# Minibinder variants against a Bacillales PRD domain-containing protein

The target was a PRD domain-containing protein from Bacillales, possibly a single domain of it, and its binding site was a mostly helical surface edged by loops.

Target sequence: MDATLKERVDLLHDTNQINDEIYHRLPGIFDEVEKYLDVILTEENAGSFASHVSVALQRISENNPVTEISDELKSVIEANPKYYQFAKEVLSAGSLNVDAEAAFITLYFCLLTGEENA

Starting minibinder, 94 residues: GRPPTRPERFVLMVVEALVLRLEVTGVASDRLVRRLRRKGRRLARRVRDAEEARVLSLLLMDVLVARNAREAERTLDEVVRKFHRFLREYRAAQ

Predicted starting complex, target first:
Amino acid sequence: MDATLKERVDLLHDTNQINDEIYHRLPGIFDEVEKYLDVILTEENAGSFASHVSVALQRISENNPVTEISDELKSVIEANPKYYQFAKEVLSAGSLNVDAEAAFITLYFCLLTGEENA
Amino acid sequence: GRPPTRPERFVLMVVEALVLRLEVTGVASDRLVRRLRRKGRRLARRVRDAEEARVLSLLLMDVLVARNAREAERTLDEVVRKFHRFLREYRAAQ
């Protein structure tokens, strides 16, 4: 994990925006994303992604995932089914429905790779 | 007016996805939504190619980091400044 991304994740943890389990999971999650997308995650390209994934995981841990998918995001996930499936795997938490959380993560994957699918 | 170009339409899509996300997570206010749409549309009209659209979209996504509407508005103001700086440098290098 890039040092400046670590600072961001440390701050989320220090301000109680994410719990200990999520905090310790995030380095592995970011490694998997880098390998899957063939990108290097830094504060410059992925700071907001790192915060978004972290807080989404926290909402899921609180049994409170976002449930609505905008029409715009529906188009994105239909065009990118493999990214969408991977996003669901990254977020998966037992039987909870993570579809809407994964849909927004799919958009981040498109932006990180430079793929245009709208 | 002219119909939006493909890169412009991509940015407009990102803006509306951001509005919905901010609303469902409880960060949005009426003022934030109006400003995000207004400034997002103005910036989107400046976009000429896919790289400019990608950079603007990544900058706009920073708005989602905010914990409340006031932080989001400050971030949006930073996005405007950062994108104008990016455009100056990027287009000078063309």

The site included the target's hydrophobic Leu73, Phe104, Leu107, Tyr108 and Leu111, its polar or charged Ser48, His52, Arg59 and Glu72, and a loop carrying Val66 to Ser70. The binder faced it with helices 1 and 3. All structures and binding effects described here were computed, not measured. Each candidate was made from the best design so far, the incumbent, and compared with it.

## 1. Alanine 17 to tryptophan

In helix 1 of the binder, Ala17 lay against the target's Leu73 and Phe104. Relative to the incumbent, tryptophan here made the predicted interaction far weaker. The candidate could not be placed reliably on the target, probably because a space suited to a methyl group had no room for an indole ring.

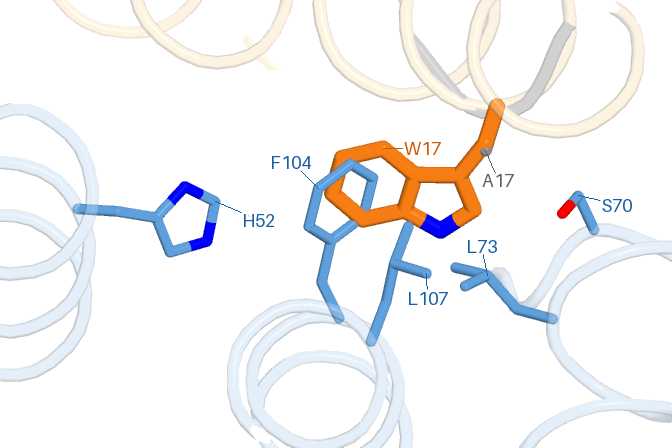
Alanine 17 (gray) to tryptophan (orange), laid onto the earlier design's pose, with target residues including Leu73 and Phe104 in blue. Each close-up shows one of several predicted models, with close polar atoms joined by dashes; only those that persist from model to model count as bonds in the text.

## 2. Leucine 58 to valine

The binder's Leu58, in helix 3, touched target Leu111. Per the model, binding moved downward after its mutation to valine. Val58 made a backbone hydrogen bond to target Ser48 but left Leu111, and binder Arg54 lost its hydrogen bond to that leucine's backbone. The shorter side chain probably lacked the necessary reach.

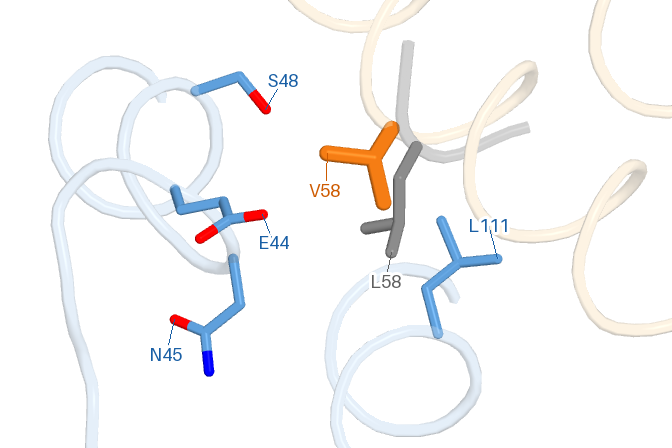
Leucine 58 to valine, with target Asn45, Ser48 and Leu111.

## 3. Arginine 21 to histidine

Arg21, in binder helix 1, contacted the target's Val66 and Phe104 and formed a salt bridge with its Glu101, while lying near its positively charged Arg59. Following the mutation to histidine, the complex showed improved predicted binding, and this candidate became the incumbent.

His21 nestled against target His52 and Phe104. Relief of charge repulsion and a fit among aromatic rings apparently outweighed the lost salt bridge.

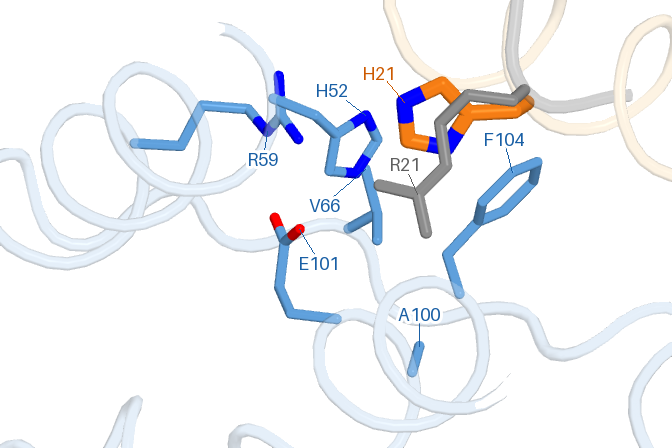
Arginine 21 to histidine, with target His52, Arg59, Glu101 and Phe104.

## 4. Methionine 61 to glutamate

From helix 3, the binder's Met61 reached the target's Phe104, Leu107, Tyr108 and Leu111. The computed verdict on glutamate was greatly reduced binding. No dependable bound arrangement emerged. The likely cause was the cost of stripping water from a carboxylate to place it in a hydrophobic patch.

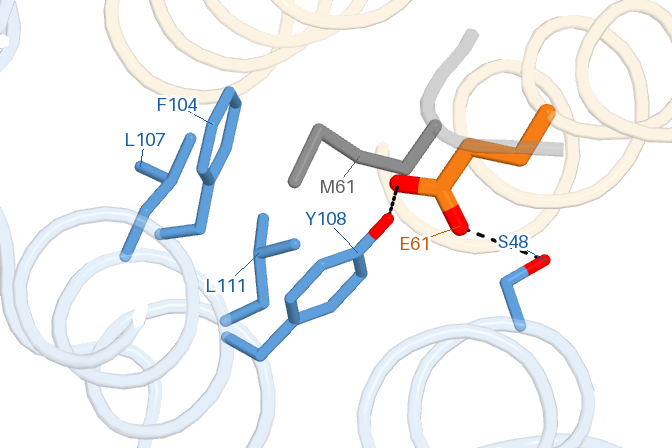
Methionine 61 to glutamate, with target Phe104, Leu107, Tyr108 and Leu111.

## 5. Valine 24 to serine and arginine 54 to asparagine

Binder Val24, in helix 1, touched target Val66, while binder Arg54, in helix 3, rested on target Leu111 and hydrogen-bonded to its backbone. With serine and asparagine in their places, the binder was predicted to be a looser partner.

Both new residues kept their predecessors' interactions, so the contacts did not explain the decline, and neither mutation could be singled out.

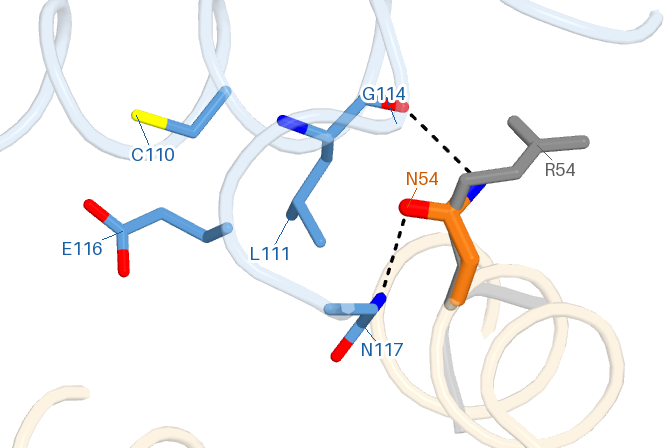
Arginine 54 to asparagine, with target Leu111, Gly114 and Glu116.

## 6. Methionine 61 to tryptophan and arginine 67 to threonine

Binder Met61 occupied the hydrophobic patch around target Leu107 and Tyr108, and Arg67, in a binder loop, grazed target Gln17. With tryptophan and threonine substituted, the modelled interaction suffered severely.

There was no trustworthy complex to inspect. Crowding by tryptophan seemed the likelier cause, given how little contact Arg67 made, but the mutations were not tested separately.

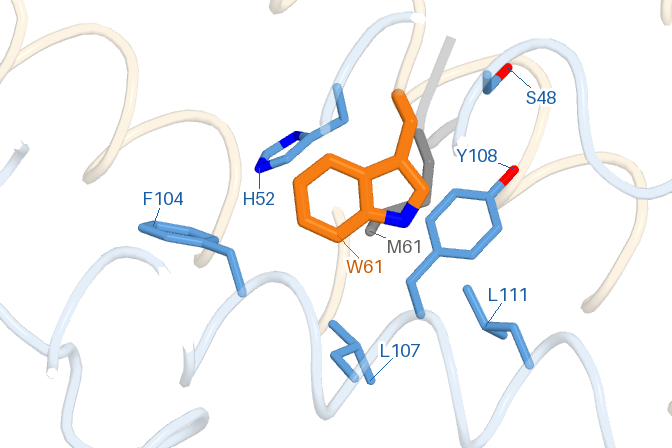
Methionine 61 to tryptophan, with target Phe104, Leu107, Tyr108 and Leu111.

## 7. Leucine 58 to tyrosine

This candidate replaced binder Leu58, a neighbour of target Leu111, with tyrosine. The mutation made the predicted interaction weaker than the incumbent's.

Tyr58 hydrogen-bonded to the target backbone from Asn45 to Ser48 and touched target Asn45, Ser48, Tyr108 and Leu111, but binder Met61 lost contact with Leu111. The new bonds may not have repaid the cost of burying a hydroxyl and disturbing the methionine.

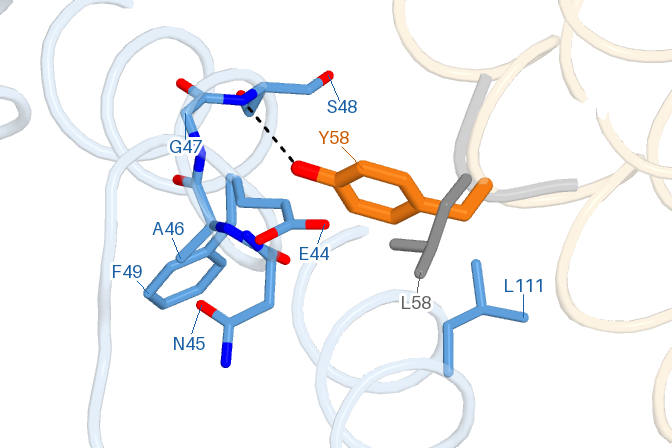
Leucine 58 to tyrosine, with target Asn45, Ala46, Gly47, Ser48 and Leu111.

## 8. Arginine 54 to aspartate

Aspartate reversed the charge at binder position 54, where arginine had leaned on target Leu111 and bonded to its backbone. Per the model, binding moved downward.

Asp54 lost both interactions and sat beside target Glu116, where the negative charges probably repelled each other. Its side chain also had no hydrogen to donate to a backbone carbonyl.

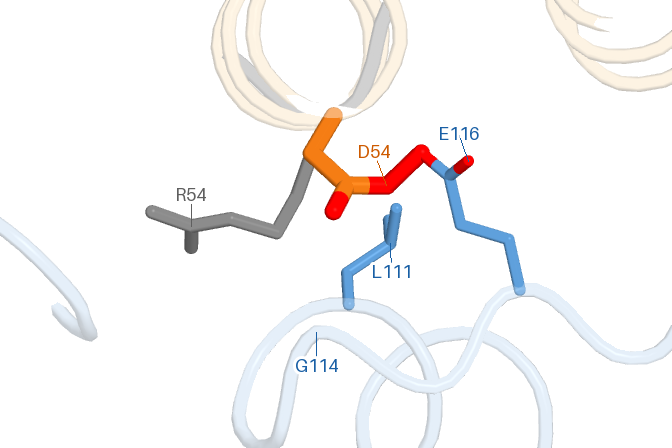
Arginine 54 to aspartate, with target Leu111, Gly114 and Glu116.

## 9. Leucine 20 to lysine

Leu20, in binder helix 1, lay against the target's Glu68 and Ser70. Following its mutation to lysine, the complex showed greatly improved predicted binding. The candidate became the incumbent, carrying Lys20 and His21.

Lys20 kept the Ser70 contact and formed a salt bridge with target Glu72. A positive charge probably suited this acidic edge much better than a hydrocarbon did, even though binder Ala17 and Leu18 lost touch with target Phe104.

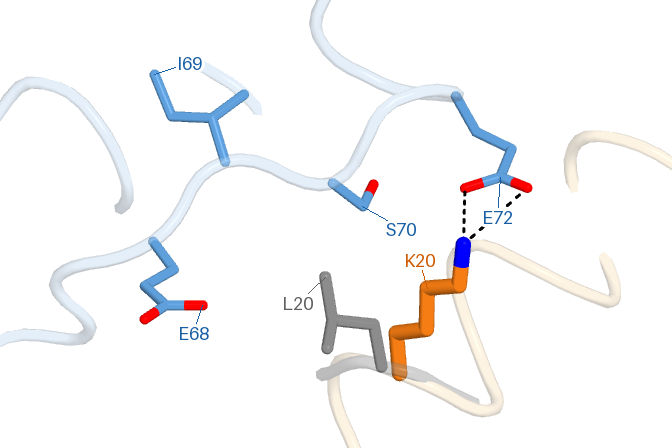
Leucine 20 to lysine, with target Glu68, Ser70 and Glu72.

## 10. Aspartate 62 to glutamate and arginine 67 to proline

Asp62, in binder helix 3, hydrogen-bonded to target Ser48, and the binder's loop residue Arg67 brushed target Gln17. The computed verdict on the pair of mutations was essentially unchanged binding, so the incumbent stayed.

Glu62 only skimmed Ser48 and Pro67 had no lasting target contact, while binder Leu64 and Val65 both reached target His52. Small losses and gains may have cancelled.

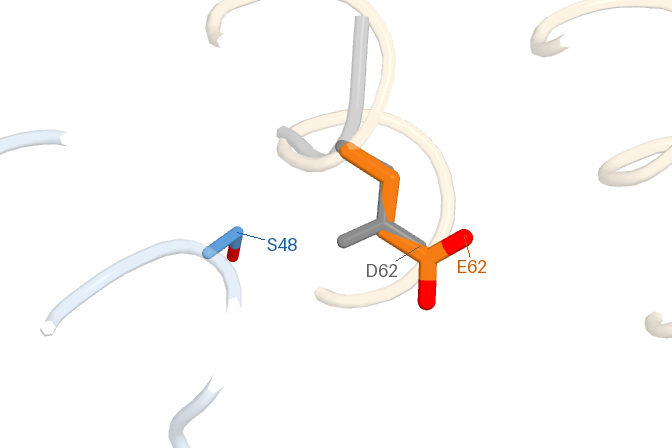
Aspartate 62 to glutamate, with target Ser48.

## 11. Methionine 61 to leucine

Leucine took the place of binder Met61, which touched target Phe104, Leu107, Tyr108 and Leu111. The target was predicted to find this binder about as tight a partner as before, and methionine was retained.

Leu61 reached only Phe104 and Tyr108. A medium-sized hydrophobic side chain seemed sufficient here, even with less coverage of the patch.

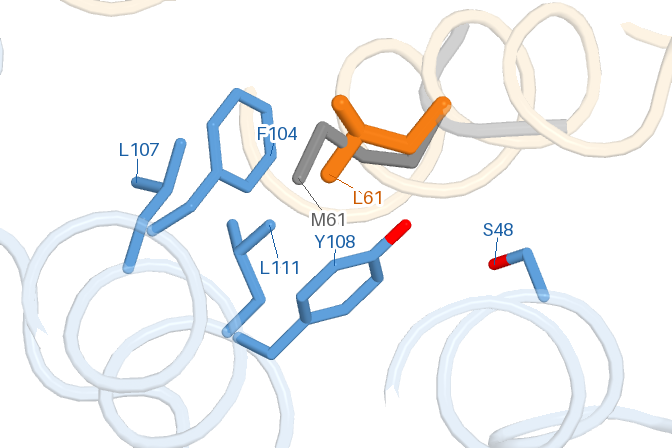
Methionine 61 to leucine, with target Phe104, Leu107, Tyr108 and Leu111.

## 12. Histidine 21 to glutamine

Binder His21 rested against target His52 and Phe104. With glutamine there, the modelled interaction suffered.

Gln21 kept only Phe104. Elsewhere, the binder's Val14, Ala17 and Leu64 parted from the target's Leu107, Leu73 and Tyr108 respectively, although binder Arg6 picked up target Ala118. A flexible amide apparently could not stand in for the ring beside His52.

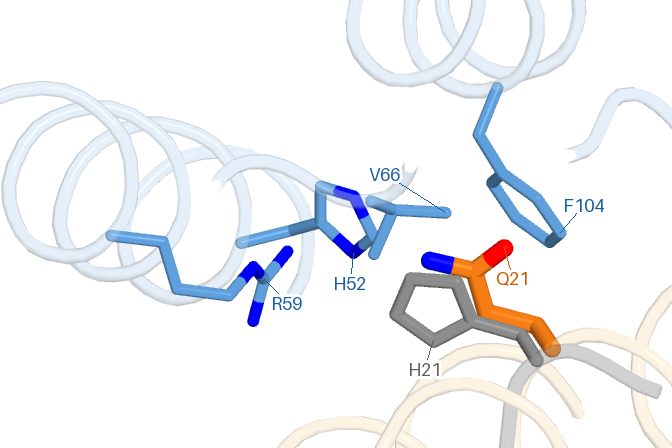
Histidine 21 to glutamine, with target His52 and Phe104.

## 13. Valine 24 to tryptophan and leucine 64 to phenylalanine

Binder Val24 contacted target Val66, and Leu64, in binder helix 3, contacted target Phe104 and Tyr108. Relative to the incumbent, the two aromatic replacements made the predicted interaction far weaker.

Trp24 touched target Val66 and Glu68, while Phe64 kept Phe104 and traded Tyr108 for target His52. These contacts did not account for so large a drop. Added bulk at either position may have kept the helices from seating well.

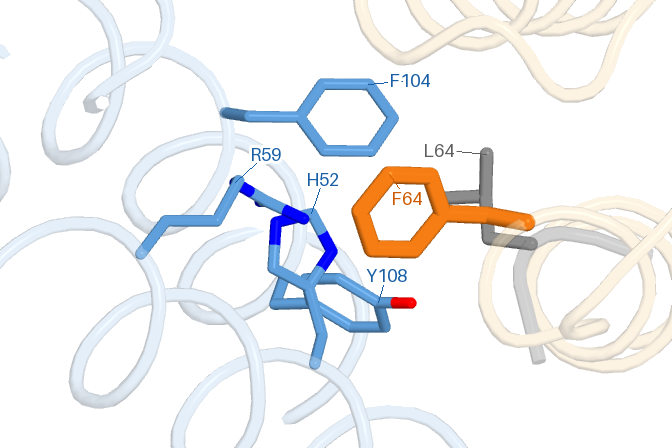
Leucine 64 to phenylalanine, with target His52, Phe104 and Tyr108.

## 14. Valine 24 to glutamine and leucine 64 to alanine

Binder Val24, next to target Val66, became glutamine, and binder Leu64, next to target Phe104 and Tyr108, became alanine. Per the model, binding moved upward, and both mutations joined Lys20 and His21 in the incumbent.

Gln24 lay along target Val66 and Glu68 and hydrogen-bonded to the backbone of Thr67 and Glu68. Ala64 kept the Phe104 contact. Binder Met61 also gained a backbone hydrogen bond to target Tyr108, and binder Val65 reached target His52. The amide may have secured the loop, and alanine may have eased helix 3 into place, but their contributions could not be separated.

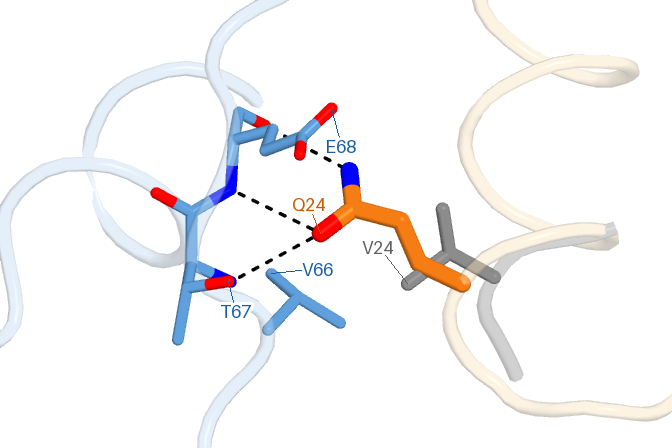
Valine 24 to glutamine, with target Val66, Thr67 and Glu68.

## 15. Arginine 6 to methionine

Arg6, early in binder helix 1, had no persistent contact with the target. Following its mutation to methionine, the complex showed about the same predicted binding, and the change was not kept. Met6 found no regular partner either, suggesting that the position lay outside the working interface.

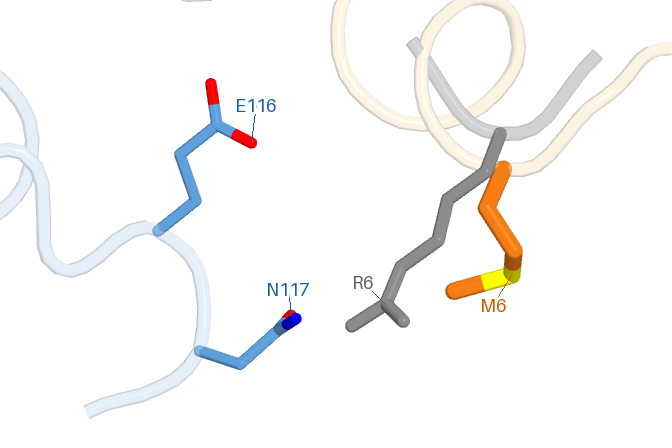
Arginine 6 to methionine, with target Glu116 and Asn117.

## 16. Leucine 58 to phenylalanine

Phenylalanine replaced binder Leu58, which still touched target Leu111. The computed verdict was roughly unchanged binding, and leucine stayed.

Phe58 spread across target Asn45, Ala46, Tyr108, Leu111 and Leu112, yet the broader contact brought no advantage. That the ring was tolerated pointed to the hydroxyl as tyrosine's likely liability.

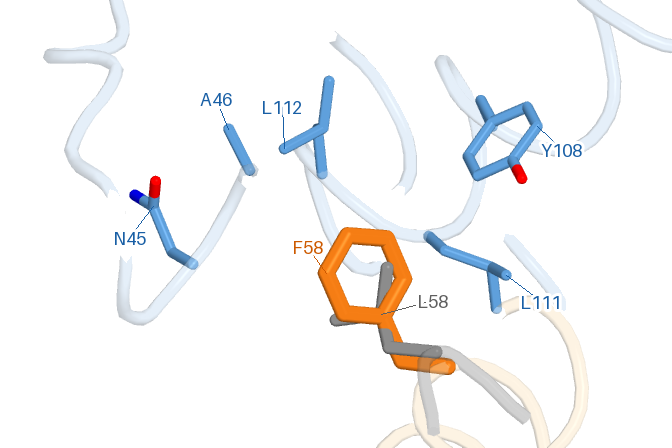
Leucine 58 to phenylalanine, with target Asn45, Ala46, Tyr108, Leu111 and Leu112.

## 17. Valine 65 to tyrosine

Val65, in binder helix 3, met the target's Ser51 and His52. With tyrosine engineered in, the binder was predicted to be a largely unchanged partner, and the incumbent stood.

Tyr65 kept those contacts and added target Ser48, to which binder Met61 gained a backbone hydrogen bond. This polar region seemed to accommodate a ring without rewarding it.

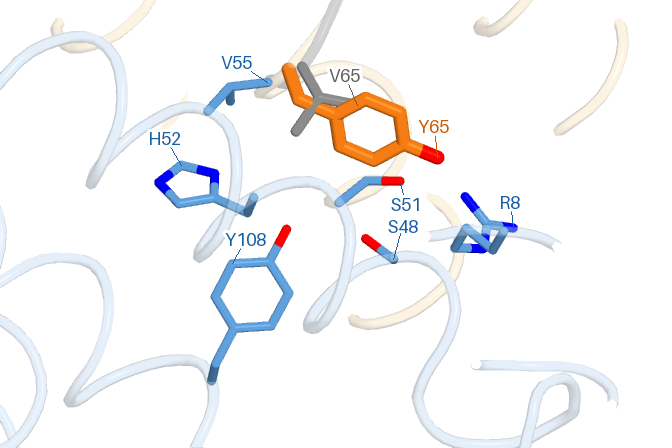
Valine 65 to tyrosine, with target Ser48, Ser51 and His52.

## 18. Histidine 21 to valine

Valine was substituted for binder His21, whose ring adjoined target His52 and Phe104. The modelled interaction suffered.

Like glutamine, valine held on to Phe104 but lost His52. That a polar and a nonpolar replacement shared this loss suggested that histidine's value lay in engaging both target rings.

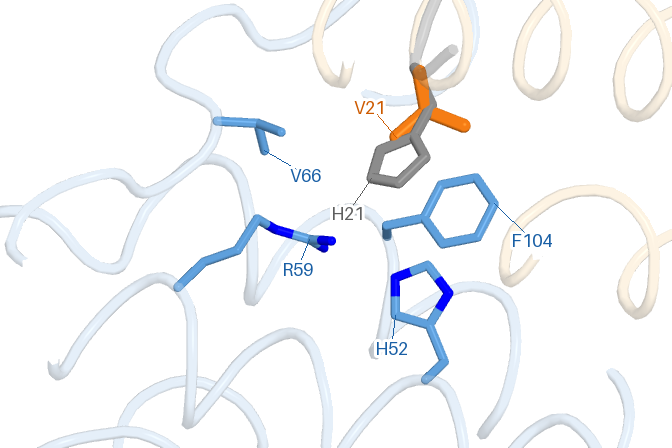
Histidine 21 to valine, with target His52 and Phe104.

## The final design

Candidate 14 was the best overall, with far better predicted binding than the start and a confidently modelled interface. It carried leucine 20 to lysine, arginine 21 to histidine, valine 24 to glutamine and leucine 64 to alanine.

Final sequence: GRPPTRPERFVLMVVEALVKHLEQTGVASDRLVRRLRRKGRRLARRVRDAEEARVLSLLLMDVAVARNAREAERTLDEVVRKFHRFLREYRAAQ

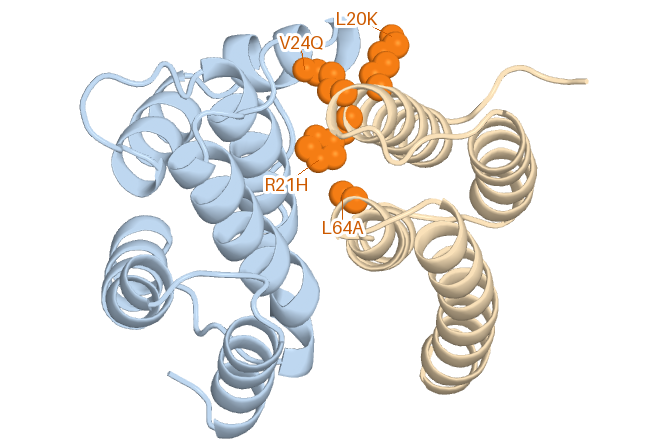
The whole final complex, with the target in pale blue, the binder in pale orange and the side chains that differ from the start as orange spheres.

## What the target wanted from a binder

The predictions favored hydrophobic cover for the target's Phe104, Leu107, Tyr108 and Leu111, centred on methionine or leucine at binder position 61. Position 58 did best with leucine or phenylalanine, and arginine at 54 supplied a hydrogen bond to the target backbone. Alanine suited position 17. The binder's Phe10, Met13 and Val14 added nonpolar contacts but were never varied.

Along helix 1, the predictions favored lysine at 20 to pair with target Glu72, and histidine at 21 to meet target His52 and Phe104. They also favored glutamine at 24, bonded to the target's loop backbone, in combination with alanine at 64. Binder positions 6, 62, 65 and 67 tolerated changes without benefit.

The choices predicted to be worth avoiding were tryptophan at 17, negative charge at 54 or 61, valine or tyrosine at 58, and side chains at 21 that missed target His52. Serine at 24 with asparagine at 54 was also disfavored. Candidates with large aromatics at 61, or at 24 and 64, fared especially poorly, though that evidence came from paired mutations. Overall, the predictions favored matching the size and polarity of each part of the site over simply adding contacts.